# Design review: a nanobody against dihydrolipoamide acyltransferase

The target is dihydrolipoamide acyltransferase from Pseudomonadota.

Target sequence: MELRIPQSGDAVTEVQLVEWHVADGAEVKEGDVVYSIESEKAVIDIEAPAAGKVKIIEQAGAFLAIGHLVGSVA

Starting nanobody, numbered sequentially along the chain: QVQLVESGGGVVQPGRSLRLSCAASGFTVDDSSVGWYRQAPGKQRELVASIRRGGDSTNYADSVKGRFTISRDNSKNTMYLQMNSLKPEDTAVYYCARLSGYAGDEDGIYLYWGQGTQVTVSS

Co-folded model of the target and the binder:
């Protein structure tokens, strides 16, 4: 399962990846919060879509386009 | 099932105060980022105030800073928006939201919203 920056508003083209709530390689369950983005001044928590081990590709602090790959859950 | 129910809206004169409540069920308000949004007629929904999960880190729209305060009461699983010094431009439907979700197949976030409560500020 790929983790990609989701669309958070009709006019949003880029967000900041604010924080990872889990370590690289951590085991997560579906629904666990894995990272947060800041979009239009709101911080939105992004949940794991499935159980598995997290692989982190992008570091916190990056400004990333919608759809950009940031990690995976396998 | 996640549900959010707003209350406390009404018609008030400029300079007055209102307190909005958002009763949550299906999740714990302390365990999620939550917020208040508003939508005025003919305008897009905009963030008013938010508070991050697990803490008291808050953010406010510039137009309400110093006048509005977001808070939560974990014992009632409820979040609040205290709105002081209300102005006609604050007129809108106010929505509470759970700011947590996952990306769907369409690369969009599925967030949870309340039904909205009308706030009208006019003389």
């Amino acid at each position: 399962m790929e983790l990609r920056i989701p669309q958070s508003g009709d006019a949003v083209t880029e967000v900041q990846l604010v924080e990872w709530h889990v370590a690289d390689g951590a085991e997560v369950k579906e629904g666990d919060v894995v990272y947060s983005i800041e979009s239009e001044k709101a911080v939105i928590d992004i949940e794991a879509p499935a159980a598995g081990k997290v692989k982190i590709i992008e570091q916190a602090g990056a400004f990333l386009a919608i759809g950009h790959l940031v990690g995976s859950v396998a | 099932q996640v549900q959010l129910v707003e209350s406390g809206g009404g018609v008030v004169q400029p300079g007055r105060s209102l307190r909005l409540s958002c009763a949550a069920s299906g999740f714990t308000v302390d365990d999620s980022s939550v917020g208040w949004y508003r939508q005025a007629p003919g305008k897009q929904r905009e963030l008013v105030a938010s508070i991050r999960r697990g803490g008291d880190s808050t953010n406010y729209a510039d137009s309400v800073k110093g006048r509005f305060t977001i808070s939560r009461d974990n014992s009632k699983n409820t979040m609040y928006l205290q709105m002081n010094s209300l102005k006609p431009e604050d007129t809108a439907v106010y929505y509470c939201a759970r700011l947590s979700g996952y990306a769907g197949d369409e690369d969009g976030i599925y967030l949870y919203w309340g039904q909205g409560t009308q706030v009208t500020v006019s003389s």

Every structure and every shift in binding described here comes from prediction, not measurement.

## Step 1: N59Q/L99W

Grafting N59Q/L99W onto the starting design greatly loosens its predicted grip on the target. Beforehand, Asn59 in CDR2 hydrogen-bonds to the backbone of target Lys41, and Leu99 in CDR3 pairs backbone to backbone with target Asp45. The variant cannot be placed reliably. A bulky tryptophan may obstruct the strand pairing, or the longer glutamine may misplace its amide. The start remains the working design.

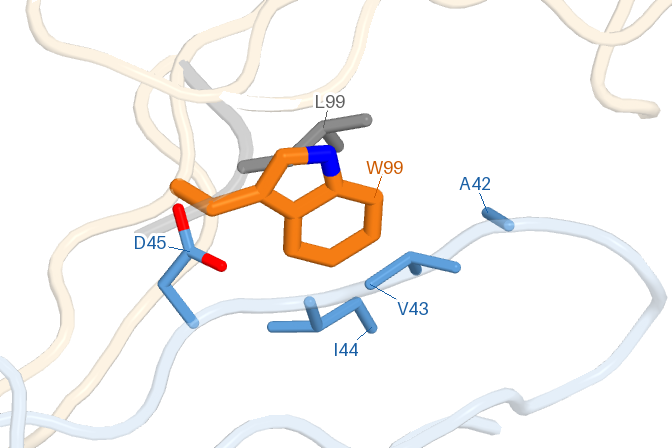
L99W overlaid on the earlier pose beside target Ala42 to Asp45, with the old side chain gray, the new one orange and target residues blue. The close-ups each come from a single predicted structure, whose polar contacts are dashed; a bond that most other predictions lack is treated as absent in the text.

## Step 2: R53I/G101N

Applied to the working design, R53I/G101N is predicted to disfavor binding. Arg53 in CDR2 normally rests against target Val33 and Asp45, while Gly101 in CDR3 bonds to the backbones of target Asp45 and Glu47. No dependable pose emerges. Losing a positive charge near an acid could hurt, as could crowding the paired backbones. Neither change is kept.

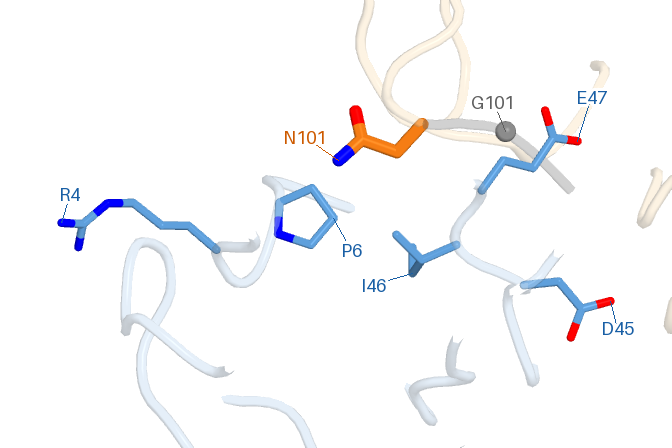
G101N with target Arg4, Pro6 and Asp45 to Glu47.

## Step 3: D107T/I109T

In simulations of the complex, the D107T/I109T variant is predicted to bind less favorably than the working design. In CDR3, Ile109 lies against target Pro6, Ser8 and Ile46 and shares a backbone hydrogen bond with Gln7. Threonine keeps only the Pro6 contact, perhaps because it is smaller and more polar. Binder residue 107 loses its faint touch on that proline.

Binder Ala103 gains contact with target Leu3 and a backbone bond to Glu47, but binder Arg53 leaves target Asp45. The pair is dropped.

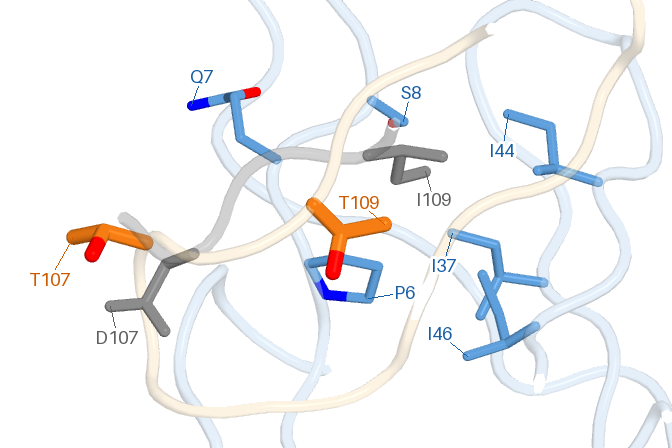
D107T/I109T with target Pro6, Gln7, Ser8 and Ile46.

## Step 4: S100A/I109L

Grafting S100A/I109L onto the working design leaves its modelled grip about the same. CDR3 residue 100 trades a hydrogen bond to target Glu47 for packing against Asp45. Leu109 preserves the contacts with target Pro6, Gln7 and Ser8 while moving from Ile46 to Ile44. These exchanges may each be harmless or may cancel, and the working design stands.

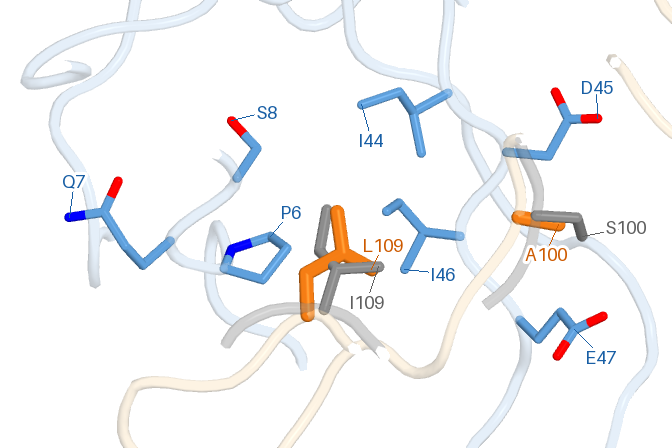
S100A/I109L with target Pro6 to Ser8 and Ile44 to Glu47.

## Step 5: R53K/S100T

R53K/S100T disfavors computed binding when applied to the working design. Lys53 retains the charge but only grazes target Val33 and Asp45, and Thr100 touches target Glu47 without serine's hydrogen bond. Ser33 in CDR1 also loses both its backbone and side-chain bonds to target Asp45. New packing elsewhere, including binder Gln44 against target Asp10, apparently fails to compensate, and the changes are set aside.

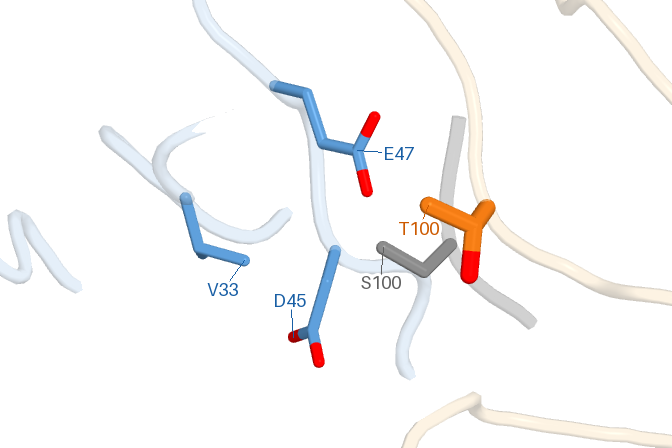
S100T with target Val33, Asp45 and Glu47.

## Step 6: R98Y/L99M

The R98Y/L99M variant is modelled to bind far less favorably than the working design. Arg98 in CDR3 forms a salt bridge with target Glu47 that tyrosine cannot replace, and methionine alters the residue paired with target Asp45. The lost charge is a plausible cause, but without a trustworthy pose this remains an inference. Both changes are discarded.

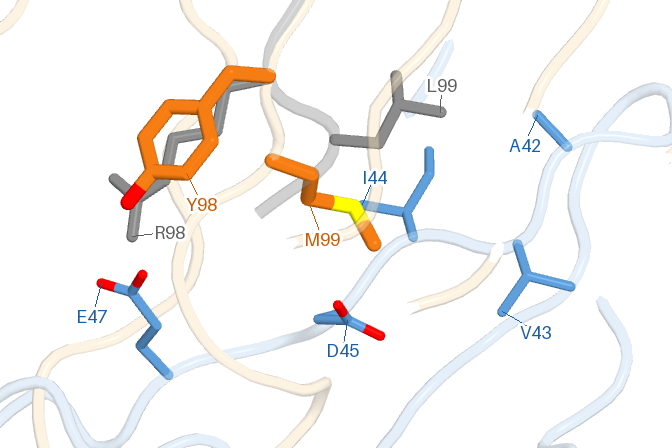
R98Y/L99M overlaid on the earlier pose beside target Ala42 to Asp45 and Glu47.

## Step 7: L99I/S100R/I109L

Adding L99I/S100R/I109L to the working design loosens its predicted hold. The original CDR3 residues hydrogen-bond to target Asp45, Glu47 and Gln7 respectively, and the variant's placement is uncertain. Leu109 appears tolerated in step 4, so suspicion falls on the beta-branched isoleucine or the long arginine, either of which might disturb the strand pairing. None is retained.

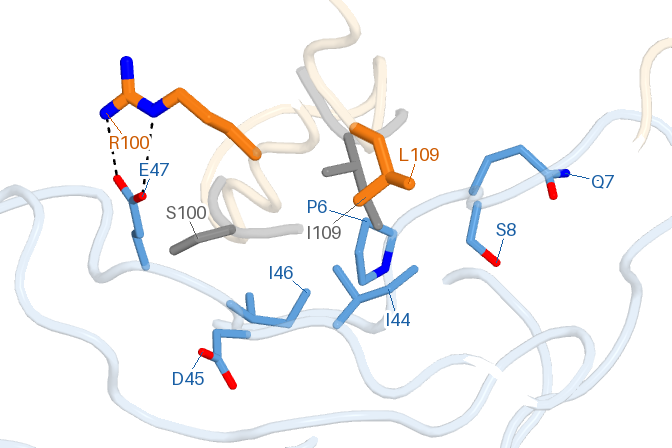
S100R/I109L with target Pro6 to Ser8 and Ile44 to Glu47.

## Step 8: S33W/L99I

Applied to the working design, S33W/L99I is expected to disfavor binding strongly. Binder Ser33 and Leu99 both hold target Asp45, and with both replaced no convincing complex forms. Tryptophan removes the serine hydroxyl and probably needs more room than the site offers, though Ile99 may share the blame. The working design is unchanged.

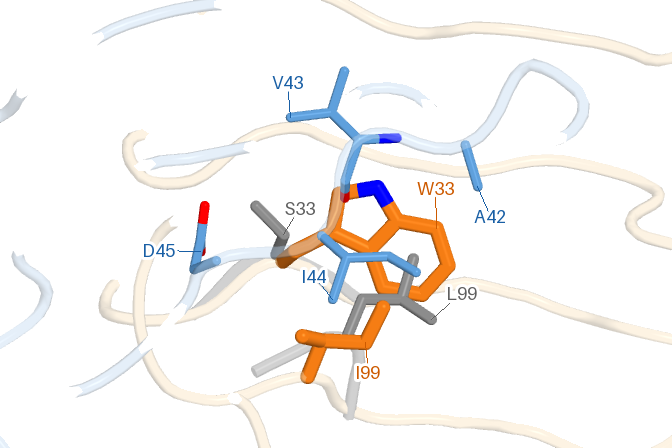
S33W/L99I overlaid on the earlier pose beside target Ala42 to Asp45.

## Step 9: S32G/R53H/G101E

In simulations, the S32G/R53H/G101E variant is predicted to bind far less favorably than the working design. All three sites border target Asp45: Ser32 in CDR1 brushes it, Arg53 leans on it, and Gly101 bonds to its backbone. The new contacts cannot be read with confidence, but removing an arginine and adding a glutamate beside target Asp45 and Glu47 probably creates repulsion. The set is dropped.

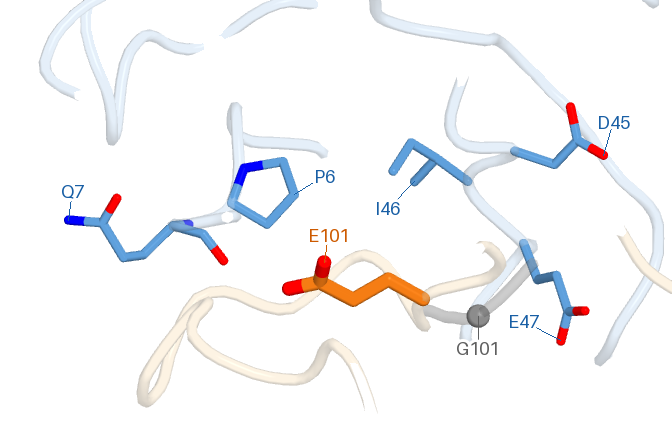
G101E with target Pro6, Gln7 and Asp45 to Glu47.

## Step 10: S32A/S57Y/L111F

Grafting S32A/S57Y/L111F onto the working design improves its predicted grip. Ser57 in CDR2 has no lasting contact, whereas tyrosine reaches target Glu38 and Val43, packing against both and hydrogen-bonding to the acid. In CDR3, Phe111 settles onto target Ile44, which leucine only skims. Residue 32 stays marginal.

Binder Asn59 also gains a hydrogen bond to target Glu38, and binder Ser50 and Tyr60 gain bonds to target Lys41. The aromatic rings plausibly fill unused space, although no change is tested alone. All three enter the working design.

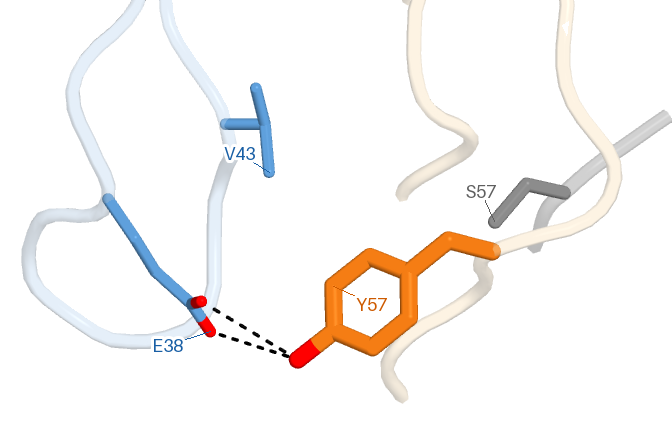
S57Y with target Glu38 and Val43.

## Step 11: S100A/Y110N

Applied to the new working design, S100A/Y110N favors computed binding. By now Ser100 only brushes target Ile44, Asp45 and Glu47, so alanine gives up little and packs against Asp45. CDR3 residue 110 has no stable target contact in either form. Nearby Tyr112 gains a hydrogen bond to target Glu47, while binder Leu47 and Ala103 lose contact with target Ala42 and Leu3 respectively.

Since S100A is part of a neutral pair in step 4, the benefit may depend on Asn110 or on the altered surroundings. Both changes are carried forward.

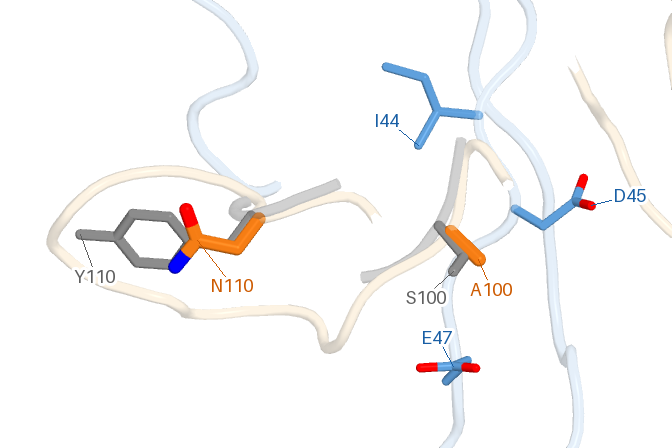
S100A/Y110N with target Ile44, Asp45 and Glu47.

## Step 12: A100S/G101A

The A100S/G101A variant is computed to bind less favorably than the working design. Ser100 regains a hydrogen bond to target Glu47 in place of the Asp45 packing, and Ala101 keeps the backbone bonds to both acids. The contacts do not explain the decline, though the loop may prefer glycine's conformational freedom. Ala100 and Gly101 stay.

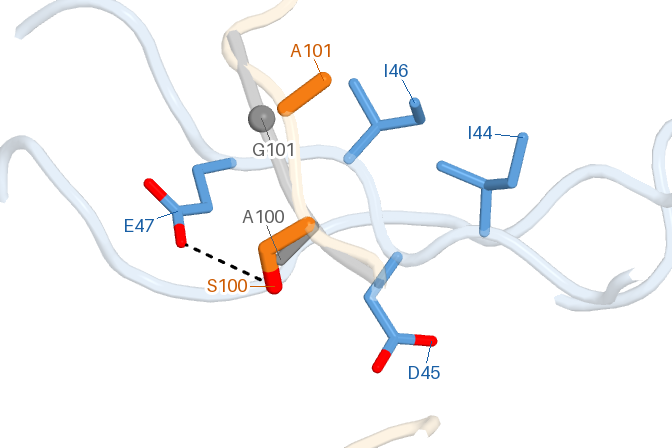
A100S/G101A with target Ile44 to Glu47.

## Step 13: S33T/Y102L

Introducing S33T/Y102L sharply loosens the working design's modelled grip. Tyr102 in CDR3 spreads across target Glu30, Gly31, Glu47, Ala48 and Pro49, a surface leucine is unlikely to cover. Thr33 keeps a hydroxyl, but its extra methyl could upset the bonds to target Asp45. The variant has no reliable pose to distinguish these explanations, and it is discarded.

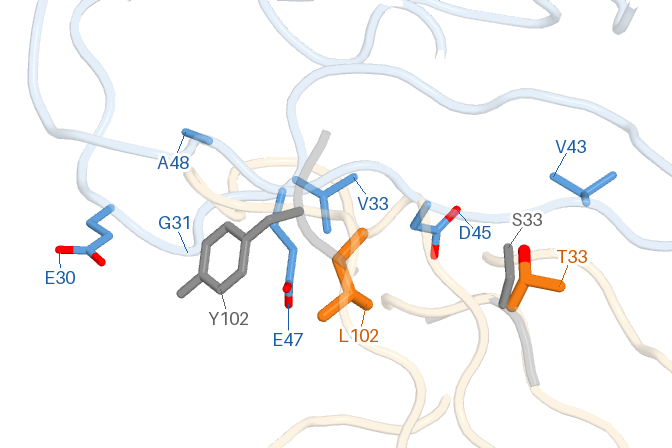
S33T/Y102L overlaid on the earlier pose beside target Glu30, Gly31, Asp45 and Glu47.

## Step 14: R52V/Y57H/I109V

Applied to the working design, R52V/Y57H/I109V is predicted to disfavor binding. In CDR2, Val52 still touches target Val43 but forfeits arginine's salt bridge to Glu19. His57 loses tyrosine's hold on target Glu38 and Val43, and binder Asn59 also releases that acid. Val109 preserves the contacts with target Pro6 and Gln7, which suggests the damage lies in CDR2. None of these changes is kept.

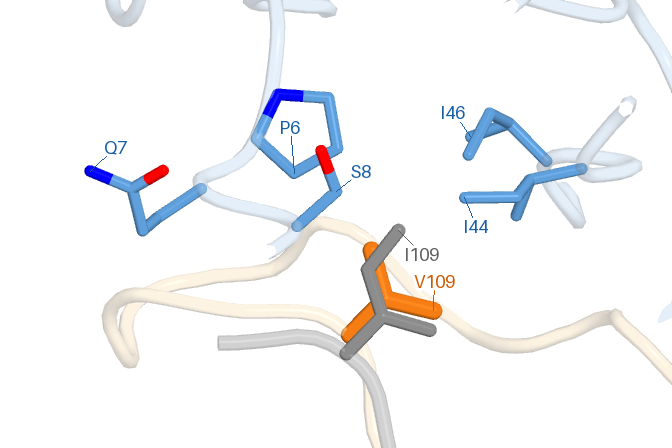
I109V with target Pro6 to Ser8, Ile44 and Ile46.

## Step 15: D30Y/G55S

In simulations of the complex, the D30Y/G55S variant is predicted to bind more favorably than the working design. Neither residue 30 in CDR1 nor residue 55 in CDR2 makes steady contact before or after, so the contacts offer no explanation. Removing a negative charge may ease the approach to an acidic target, or serine may stiffen its loop. Both changes join the working design.

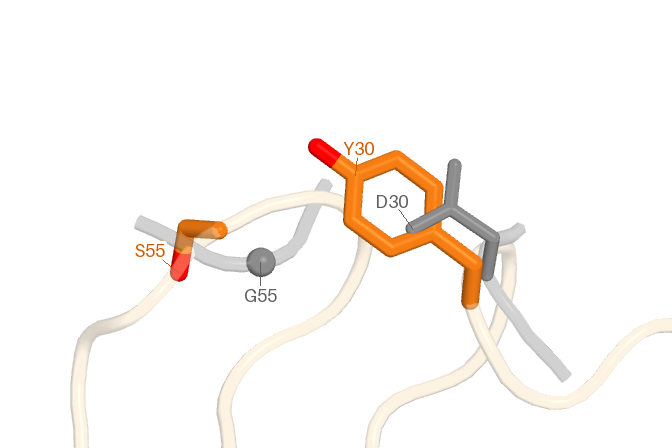
D30Y/G55S, with no target residue near enough to draw.

## Step 16: L99F/A100R

Grafting L99F/A100R onto the working design greatly weakens its predicted grip. Phe99 lies against target Ala42 and Ile44 but lacks leucine's backbone bond to Asp45. Binder Ser33 also loses its bonds to target Asp45, turning to the backbone of Val43. Binder Arg100 and Arg53 gain salt bridges to target Glu47 and Asp45 respectively, yet these apparently cannot replace the hydrogen bonds. The pair is rejected.

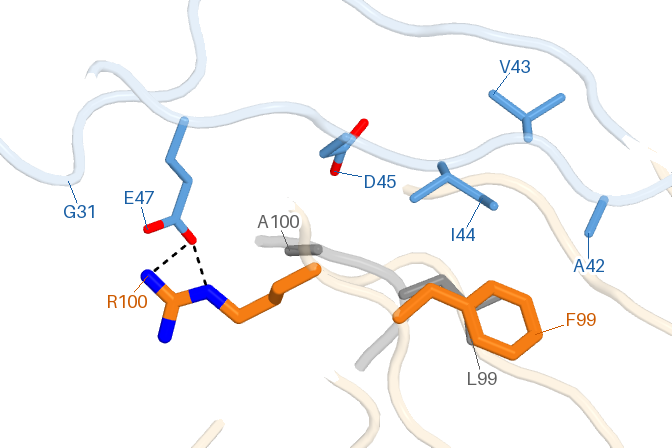
L99F/A100R with target Ala42 to Asp45 and Glu47.

## The resulting design

The best design is the one from step 15, which carries D30Y/S32A/G55S/S57Y/S100A/Y110N/L111F. It is predicted to bind far better than the start, and its interface is modelled with confidence.

Final sequence: QVQLVESGGGVVQPGRSLRLSCAASGFTVYDASVGWYRQAPGKQRELVASIRRGSDYTNYADSVKGRFTISRDNSKNTMYLQMNSLKPEDTAVYYCARLAGYAGDEDGINFYWGQGTQVTVSS

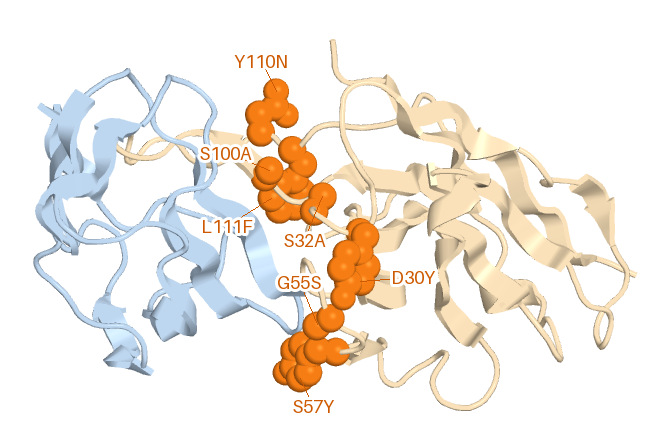
The whole final complex, with the target pale blue, the binder pale orange and side chains that differ from the start as orange spheres.

## What this target wants from a binder

The predictions favor a CDR3 that pairs with the target strand from Asp45 to Glu47 through the backbones of binder Leu99, Gly101 and Ala103. Small residues at binder positions 33, 100 and 101 appear to protect this pairing, with Ser33 bonding to target Asp45. Binder Arg98 and Tyr112 hold target Glu47, Tyr102 supplies a broad ring beside it, and an aliphatic binder residue at 109 suits target Pro6 and Gln7.

In CDR2, they favor arginines at 52 and 53, facing target Glu19 and Asp45, and hydrogen-bonding side chains at 57 and 59 for target Glu38. Framework Asp62 complements target Lys41, while binder Tyr57 and Phe111 cover the hydrophobic target residues Val43 and Ile44.

The predictions argue against bulk at binder positions 33 and 99 to 101, added acid near target Asp45 and Glu47, and salt bridges gained at the cost of backbone pairing. Every variant that replaces Leu99 fares worse, but the changes always come in groups, so each single-position preference remains an inference.